Target, the regulatory protein MarR from Mycolicibacterium brisbanense: MGASVEVVGPLLDYLARRLRAELEAELMPLGLKARHMIALTVLREFGERGQSDLGHALGVDATTTVALLNDLESLRLVERRHSPQDRRRHTVVITAAERRLQDCEAIVASLECRMFDIDTGQRSQLRALSVQCAAGAADGPQAPMVTPLAGTPN
Starting binder, a 122-residue nanobody (VHH): QVQLQESGGGLVQAGGSLRLSCAASGNTFGILNSGWYRQAPGKERELVAGITSGGIALYADSVKGRFTISRDNAKNTVYLQMNSLKPEDTAVYYCAVSLSGWGFFRPAWDYWGQGTQVTVSS

Folding the sequences together gives this model.
């Protein structure tokens, strides 16, 4: 019997798209995208770094990195400076971005509460199930773990 | 679920070295980003090193050139090699992992270890 089961895929797809759309809408008044938020977090937490190193940490190519940094520089949240070791290379420095990052953190927290109007126990269960499902995707005979994909640049 | 166990902490003289290990067990498939945090008495927990799914290592300015993060995927273990230790490196060190690309954004860390004490005497 190819009996119909209650599928969760379409619901998860809907929730993921809604989450992305809501985050984008909430970040837009700040002039930011999620990738900007993550870039600023890396710079705050790990300090200044080479432009190419930042791009690699974000998993984006050089063209995308330049565009992202142009946006952040126009918002005066970062500066690009010539590297002391090689003046043809740039070092990216975070500037007055702490308030902007706090706003991003508040947006993420608020969005989490609005989209997942469930109690703490249910939230913990949803998180645990989501992690379990993410891990189970390669649950085949000696299936490659995500680790091989994680060790490959992309 | 994932369990993280830190080890390798202890007492060491200033200028010395320690290697911390963070062994992951359980459903470790899907771990993308890992990080080491530390918390000194009376201070907030701070991220000192992180490693991405692509193997890119990132360091806080206070430890650059002295600490090295690495990962052994076959053992599901992340290491923090700490050289040229200073008394200000004294803290409880915690590892954390993320199943998402937002692992360095604090709300996105999925699992935390219980911590291992590092004490650097002068």
């Amino acid at each position: 019997m190819g009996a119909s089961v209650e599928v969760v895929g379409p619901l998860l797809d809907y929730l993921a798209r809604r989450l992305r759309a809501e985050l984008e809408a909430e970040l837009m008044p700040l002039g930011l995208k999620a990738r900007h938020m993550i870039a600023l977090t890396v710079l705050r937490e790990f300090g200044e770094r080479g432009q190419s190193d930042l791009g690699h940490a974000l998993g984006v190519d050089a063209t995308t990195t330049v565009a992202l940094l142009n946006d952040l520089e126009s918002l005066r949240l970062v500066e690009r400076r010539h590297s002391p070791q090689d003046r043809r290379r740039h070092t990216v420095v975070i500037t007055a971005a702490e308030r902007r990052l706090q706003d991003c953190e508040a947006i993420v927290a608020s969005l989490e509460c609005r989209m997942f109007d469930i109690d703490t126990g249910q939230r913990s269960q949803l998180r645990a199930l989501s992690v379990q499902c993410a891990a189970g995707a390669a649950d085949g005979p000696q299936a490659p773990m995500v680790t091989p994909l994680a060790g490959t640049p992309n | 679920q994932v369990q993280l166990q830190e080890s390798g902490g202890g007492l060491v003289q200033a200028g010395g070295s320690l290697r911390l290990s963070c062994a992951a067990s359980g459903n470790t498939f899907g771990i993308l980003n890992s990080g080491w945090y530390r918390q000194a008495p009376g201070k907030e927990r701070e991220l000192v090193a992180g490693i991405t799914s692509g193997g890119i290592a990132l360091y806080a300015d206070s430890v650059k050139g002295r600490f090295t993060i690495s990962r052994d995927n076959a053992k599901n273990t992340v290491y923090l090699q700490m050289n040229s230790l200073k008394p200000e490196d004294t803290a409880v060190y915690y590892c954390a992992v993320s199943l998402s690309g937002w692992g360095f954004f604090r709300p996105a860390w999925d699992y935390w270890g219980q911590g291992t004490q590092v004490t650097v005497s002068s």

Residues are numbered sequentially along each chain, not by an antibody scheme. Everything here is computed, not measured: models generated the complexes, and each mutant's effect on binding was predicted by scoring its interface. Whether any of these nanobodies really binds is unknown.

In the starting model, the nanobody sits mainly on helices of the target, and its CDR3 loop covers much of the site. There, F105 lies against the target's M37, T41, E105 and V108, while W102 covers L23 and V108. F104 rests on the target's F46, and L99 and Y111 both meet V131. D110 pairs its negative charge with the target's R127 and also hydrogen-bonds to it through the backbone.

The other loops add nonpolar contacts. In CDR2, I56 touches the target's H56 and A57, and L58 touches F46 and A57. In CDR1, F29 lies on A135 and A138. From the framework, L47 packs against E45 and F46, and the K64 side chain hydrogen-bonds to the backbone of F46 and E48, though its positive charge is close to that of R49. The surface is thus largely nonpolar, with a few charged residues among the greasy ones.

Each mutant below is built on the template, meaning the best design so far.

What happens when two CDR3 residues change together, F105Q and Y111L?

Prediction: the double mutant underperforms the template in silico, so the template stays as it was. F105 covers the target's M37, T41, E105 and V108, and Y111 lies on V131. With both mutations, the model no longer settles on a trustworthy interface, so no new contacts can be read. A likely factor is polarity: glutamine puts an amide where an aromatic ring had met mostly nonpolar side chains. The pair was modelled together, so the blame can't be assigned to either mutation.

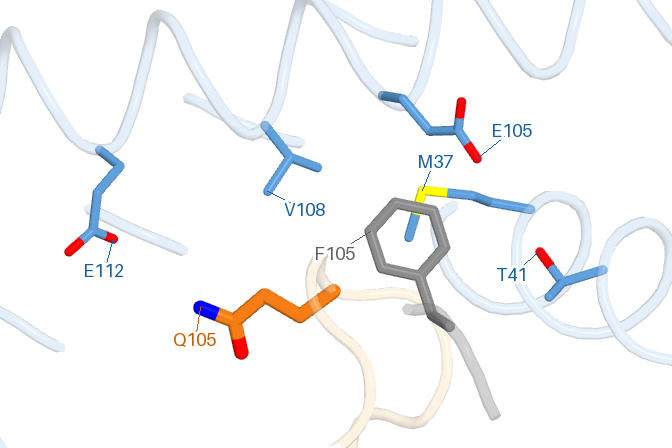
F105Q, with the old side chain in gray, the new one in orange and the target's M37, T41, E105, V108 and E112 in blue, laid onto the template's pose. Throughout, dashed lines are the polar contacts of just the one model drawn; the description keeps to bonds found in a majority of the models.

What if CDR3 takes L99D and F105W instead?

Prediction: binding is weakened, and the template is kept. L99 meets the target's V131, and F105 has the same four neighbors as before. The mutant's interface is too uncertain to interpret. The aspartate probably hurts, since it sets a negative charge against a nonpolar valine, but the larger ring at 105 may matter as well.

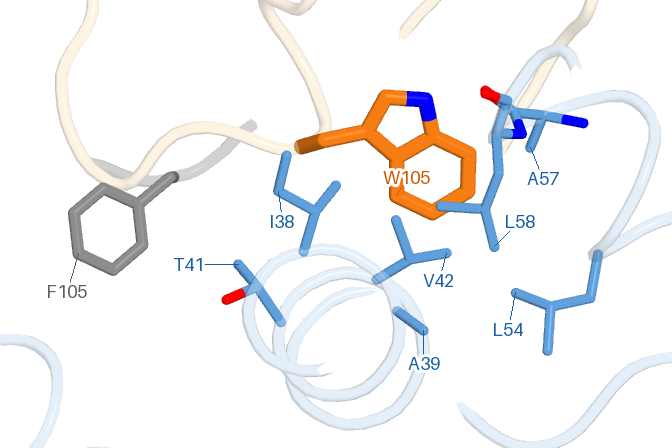
F105W laid onto the template's pose, near the target's I38, A39, T41, V42, L54, A57 and L58.

Can two glycines take larger side chains, with G30F in CDR1 and G54M in CDR2?

Prediction: this mutant ranks below the template, which carries on unchanged. Neither glycine has a lasting contact with the target, so no established interaction is being replaced. The modelled complex is again unreliable. One possible reason is size, as phenylalanine adds a great deal of bulk at position 30, but the contacts don't settle which mutation matters.

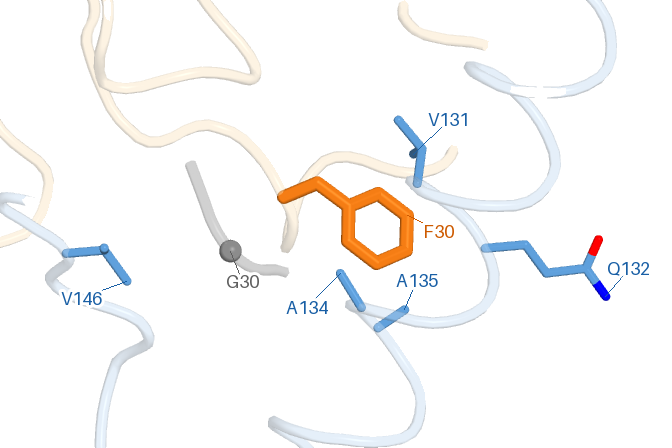
G30F in CDR1, near the target's V131, Q132, A134, A135 and V146.

What do two serines do, F29S in CDR1 and D110S in CDR3?

Prediction: binding is strengthened by a large margin, and both mutations enter the template. F29 gives up its packing on the target's A135 and A138, and the S29 side chain hydrogen-bonds to the backbone of A135 instead. At 110, the charge pairing with R127 is lost, but the backbone hydrogen bond to R127 remains and S110 now touches V131. Elsewhere, L99 gains A134 and A135, while F105 loses T41. The wider reach of L99 over nonpolar residues may help, though the contacts don't fully explain so large a gain, and the two serines can't be separated.

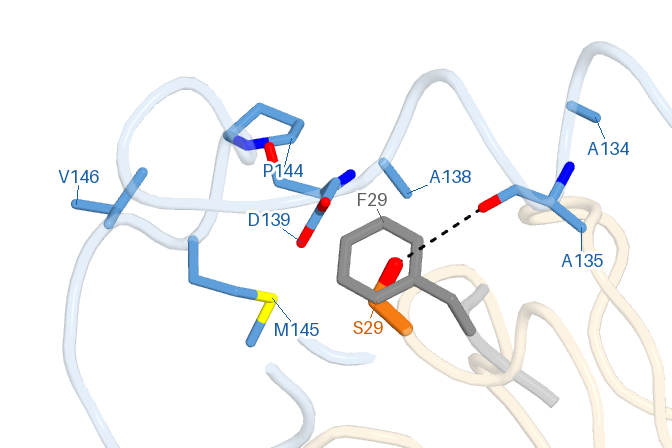
F29S in CDR1, near the target's A134, A135, A138, D139, P144, M145 and V146.

What follows from G54R in CDR2 together with P107L in CDR3?

Prediction: the mutant outperforms the template in silico and replaces it. G54 has no lasting contact, and R54 only grazes the target's H56 and G59. P107 lies on E105, and L107 keeps that contact while adding V108. Leucine's nonpolar side chain plausibly suits the valine, but the share owed to each mutation is unknown.

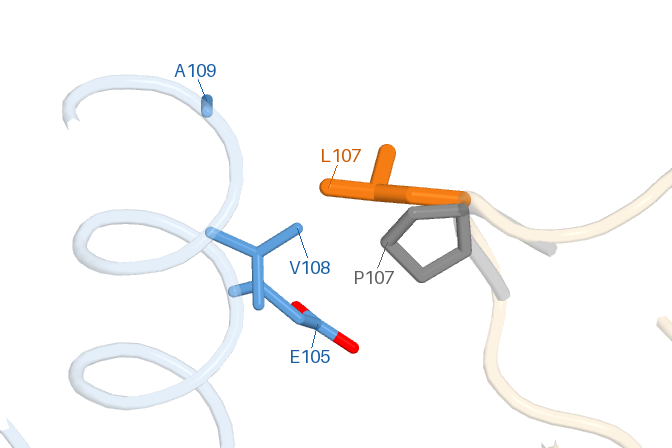
P107L in CDR3, beside the target's E105, V108 and A109.

How does the template respond to G30F in CDR1 plus F105S in CDR3?

Prediction: binding drops sharply, and neither mutation is kept. G30 makes only a glancing contact with the target's A134, whereas F105 covers M37, E105 and V108. The model finds no dependable arrangement for the mutant. Serine is small and polar, so it probably can't replace the nonpolar surface of the phenylalanine, though F30 may contribute to the loss.

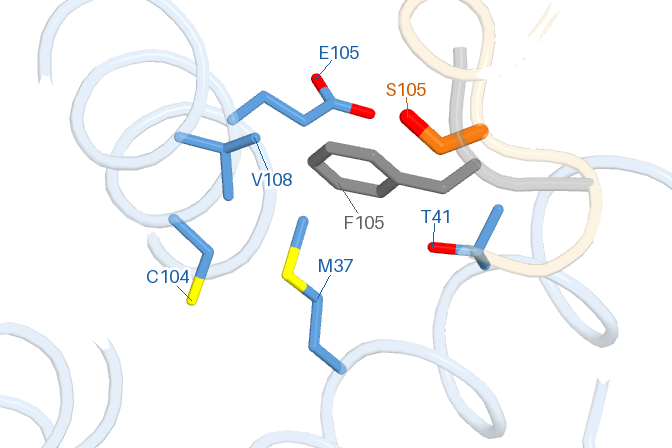
F105S in CDR3, among the target's M37, T41, C104, E105 and V108.

What do two modest swaps do, S29N in CDR1 and L58I in CDR2?

Prediction: this mutant falls far behind the template, which is retained. S29 lightly touches the target's A135, G136 and A138, and L58 packs on F46 and A57. The mutant's own contacts can't be read with confidence. Isoleucine is as nonpolar as leucine and the same size, so simple chemistry doesn't explain the result, and the asparagine could be equally responsible.

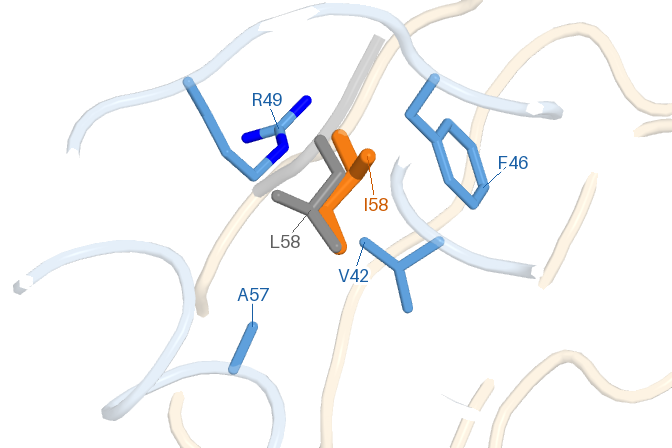
L58I in CDR2, facing the target's V42, F46, R49 and A57.

Would aromatic rings at both sites help, with L58F in CDR2 and Y111F in CDR3?

Prediction: binding is strongly reduced, so the template stands. Here the interface can be read, and it is instructive. F58 keeps the target's F46 and A57 and adds V42 and R49, while F111 stays on V131 just as Y111 did. Yet I56 loses its contact with A57. The bulkier ring at 58 may disturb its neighbor, and the extra contacts evidently don't make up for the predicted cost.

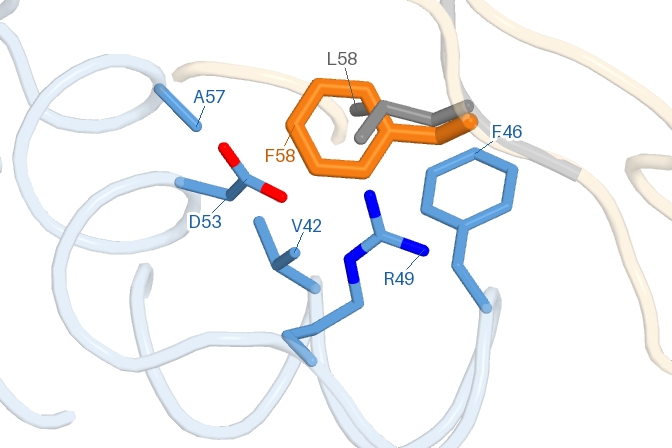
L58F in CDR2, facing the target's V42, F46, R49, D53 and A57.

What if neighboring CDR3 phenylalanines both change, as F104R and F105L?

Prediction: the mutant scores far below the template, and nothing is carried forward. F104 rests on the target's F46, and F105 on M37, E105 and V108. No reliable interface comes out of the modelling. Arginine probably fits poorly because it replaces a nonpolar ring with a positive charge against F46, but F105L changes a second important contact at the same time.

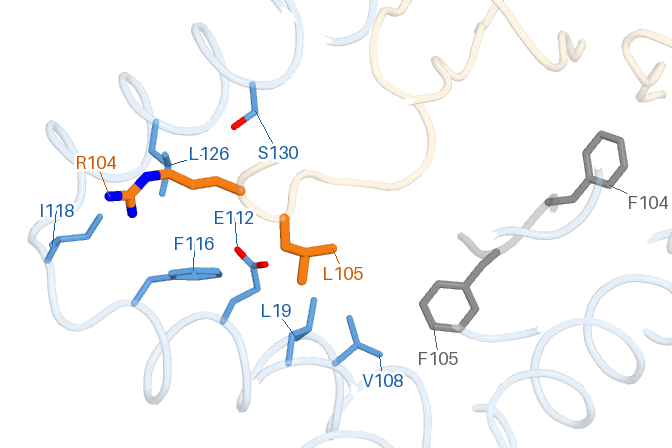
F104R and F105L laid onto the template's pose, near the target's L19, V108, E112, F116, I118, L126 and S130.

How do S53V in CDR2 and W109D in CDR3 fare as a pair?

Prediction: binding is much weaker, and the template remains in place. S53 has no lasting target contact, while W109 hydrogen-bonds to the target's R127 through its backbone. The mutant's pose is too doubtful to compare. Aspartate also has a backbone, and its negative charge might even seem welcome near R127, so the listed contacts don't explain the loss.

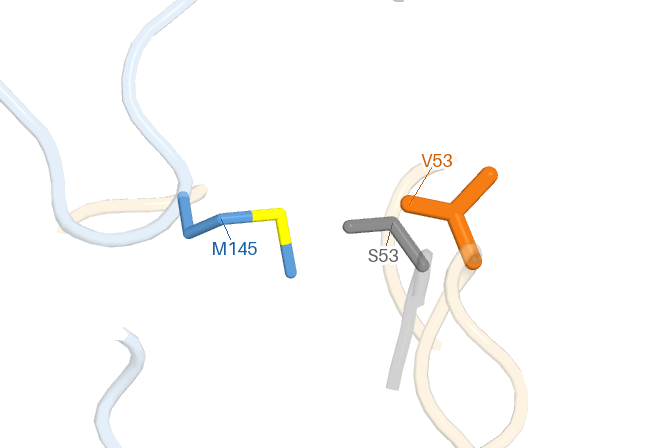
S53V in CDR2, laid onto the template's pose near the target's M145.

What changes with G30S in CDR1 and Y111I in CDR3?

Prediction: the mutant improves on the template and becomes the new one. G30 only brushes the target's A134, while S30 packs against A138. I111 holds the contact with V131 that Y111 had. A small side chain at 30 may add contact without much bulk, and a nonpolar isoleucine is a natural partner for valine. Which of the two matters more is not resolved.

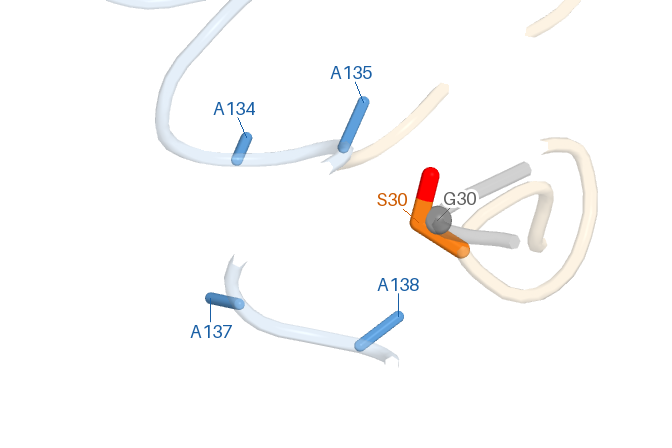
G30S in CDR1, near the target's A134, A135, A137 and A138.

What do two more aromatic residues bring, G50F in CDR2 and F105Y in CDR3?

Prediction: the pair greatly weakens binding, leaving the template unchanged. G50 sits lightly by the target's F46, and F105 still covers M37, E105 and V108. The mutant has no interface firm enough to describe. Tyrosine adds only a hydroxyl to phenylalanine, but that polar group may be unwelcome among nonpolar neighbors. The bulk added at position 50 is an equally fair suspect.

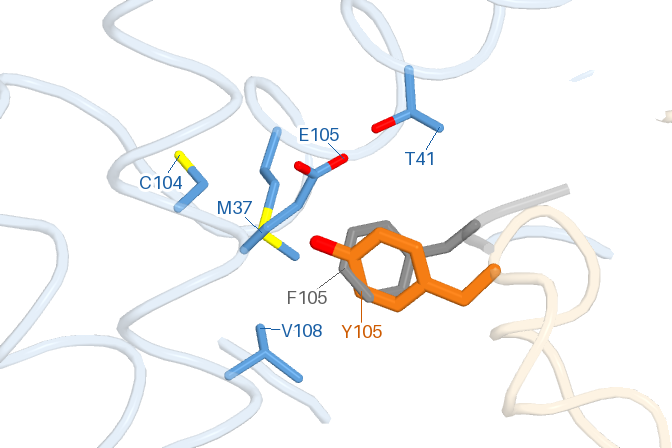
F105Y in CDR3, among the target's M37, T41, C104, E105 and V108.

Can longer polar side chains work at L58Q in CDR2 and S110R in CDR3?

Prediction: this mutant does far worse than the template, and both mutations are dropped. L58 packs on the target's F46 and A57, and S110 hydrogen-bonds to R127 through its backbone. The new interface can't be modelled with confidence. Like charges offer a plausible reason, since R110 would bring a second positive group close to R127, although a polar glutamine at 58 could also be costly.

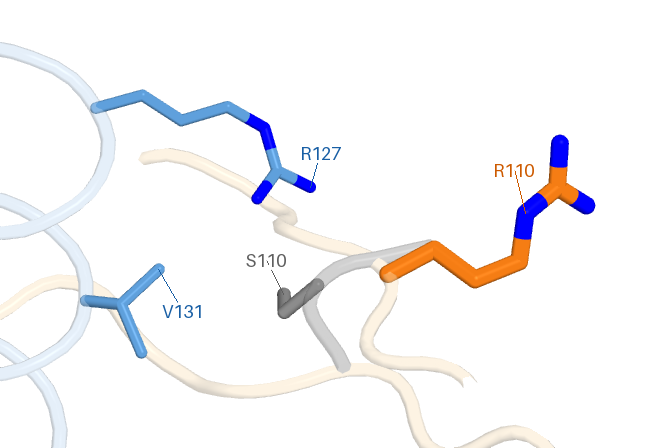
S110R in CDR3, laid onto the template's pose near the target's R127 and V131.

What happens with T28I in CDR1 and L99W in CDR3?

Prediction: binding is improved, and both mutations join the template. Neither T28 nor I28 makes a lasting contact. L99 packs on the target's V131 and A134, and W99 covers both and reaches A135 too. Around them, V2 gains V131, N27 gains A138 and F105 gains C104, while W102 loses M37. The broad, largely nonpolar ring system of tryptophan probably suits this valine and alanine surface, though an indirect effect of I28 can't be excluded.

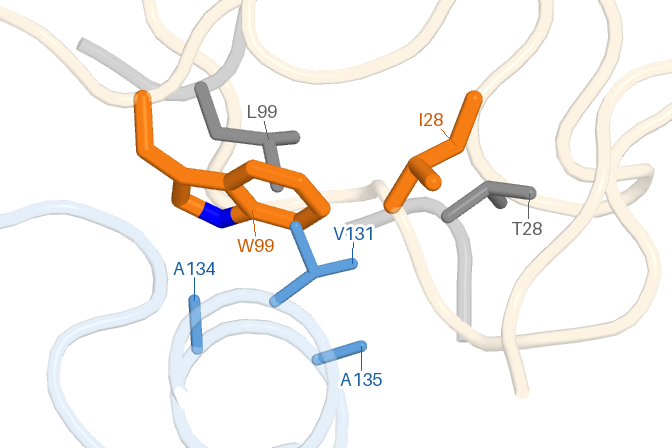
L99W and T28I, with the target's V131, A134 and A135.

How do G101S and R106N, both in CDR3, affect the template?

Prediction: binding falls steeply, and the template is kept. G101 and S101 both make the same faint contact with the target's I38. R106 packs on E105 and forms a salt bridge with it, whereas N106 hardly reaches it. W102 regains M37, but N27 loses A138. Losing a pairing of opposite charges is the likeliest cause, since asparagine is neutral, but G101S was changed alongside it.

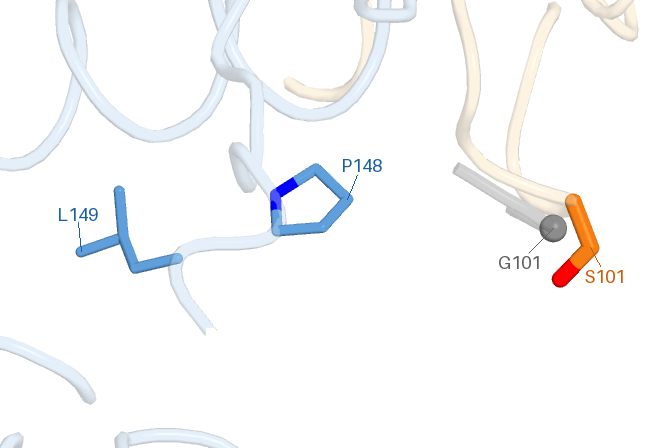
G101S in CDR3, near the target's P148 and L149.

What if R106N is paired with L107T instead?

Prediction: the mutant trails the template by a wide margin and is set aside. R106 has its salt bridge to the target's E105, and L107 packs on E105, V108 and A109. No dependable pose emerges with both replaced. The neutral asparagine again can't supply the positive charge, while threonine offers less nonpolar surface than leucine, so either mutation could be at fault.

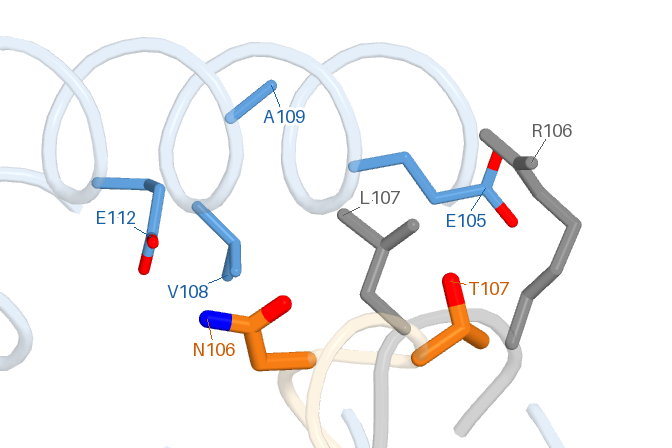
R106N and L107T laid onto the template's pose, near the target's E105, V108, A109 and E112.

The overall best is therefore the template that gained T28I and L99W. It also carries F29S, G30S, G54R, P107L, D110S and Y111I, and its predicted binding is far stronger than that of the starting nanobody.

Final design: QVQLQESGGGLVQAGGSLRLSCAASGNISSILNSGWYRQAPGKERELVAGITSRGIALYADSVKGRFTISRDNAKNTVYLQMNSLKPEDTAVYYCAVSWSGWGFFRLAWSIWGQGTQVTVSS

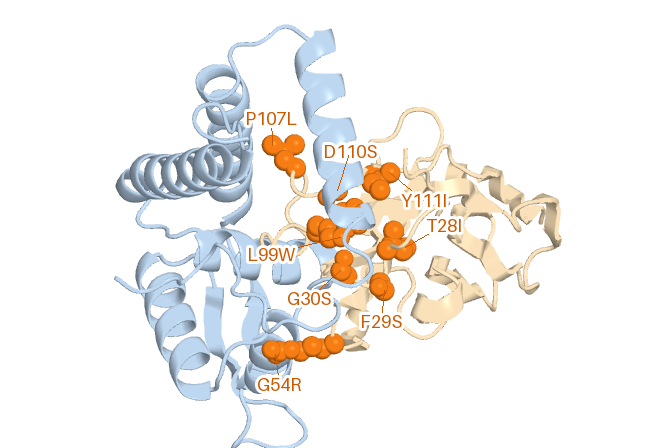
The whole final complex, with the target in pale blue, the nanobody in pale orange and the side chains that differ from the start as orange spheres.

What does this target want from a binder? The predictions favor a CDR3 that is mostly nonpolar, with charge placed selectively. Phenylalanine at 105 looks central: Q, W, S, L and Y all accompany losses there, though always with a second mutation. At 104, phenylalanine suits the target's F46, and arginine is a doubtful substitute. Position 99 favors a broad nonpolar side chain over V131, A134 and A135, with tryptophan in the best design and aspartate in a losing pair. Isoleucine at 111 and leucine at 107 extend the nonpolar cover.

Charge matters most beside two target residues. An arginine at 106 can pair with E105, and both mutants that lose it do far worse. Near R127, a small serine at 110 appears in the best design, while arginine is best avoided. Tryptophan at 109 also seems worth keeping, though the reason is unclear.

In CDR2, leucine at 58 is favored over I, F and Q, with the caution that each came with a partner. I56 and L47 support the same region but were never mutated, so their importance is untested. In CDR1, small serines at 29 and 30 accompany gains, whereas phenylalanine at 30 appears in two losing pairs.

The broader lesson is that more contact is not automatically better. L58F touches more of the target and still loses heavily, while F29S and D110S give up packing and a salt bridge in a pair that gains a great deal. For this surface, the predictions favor side chains that match their neighbors in size and polarity over simply adding bulk or charge.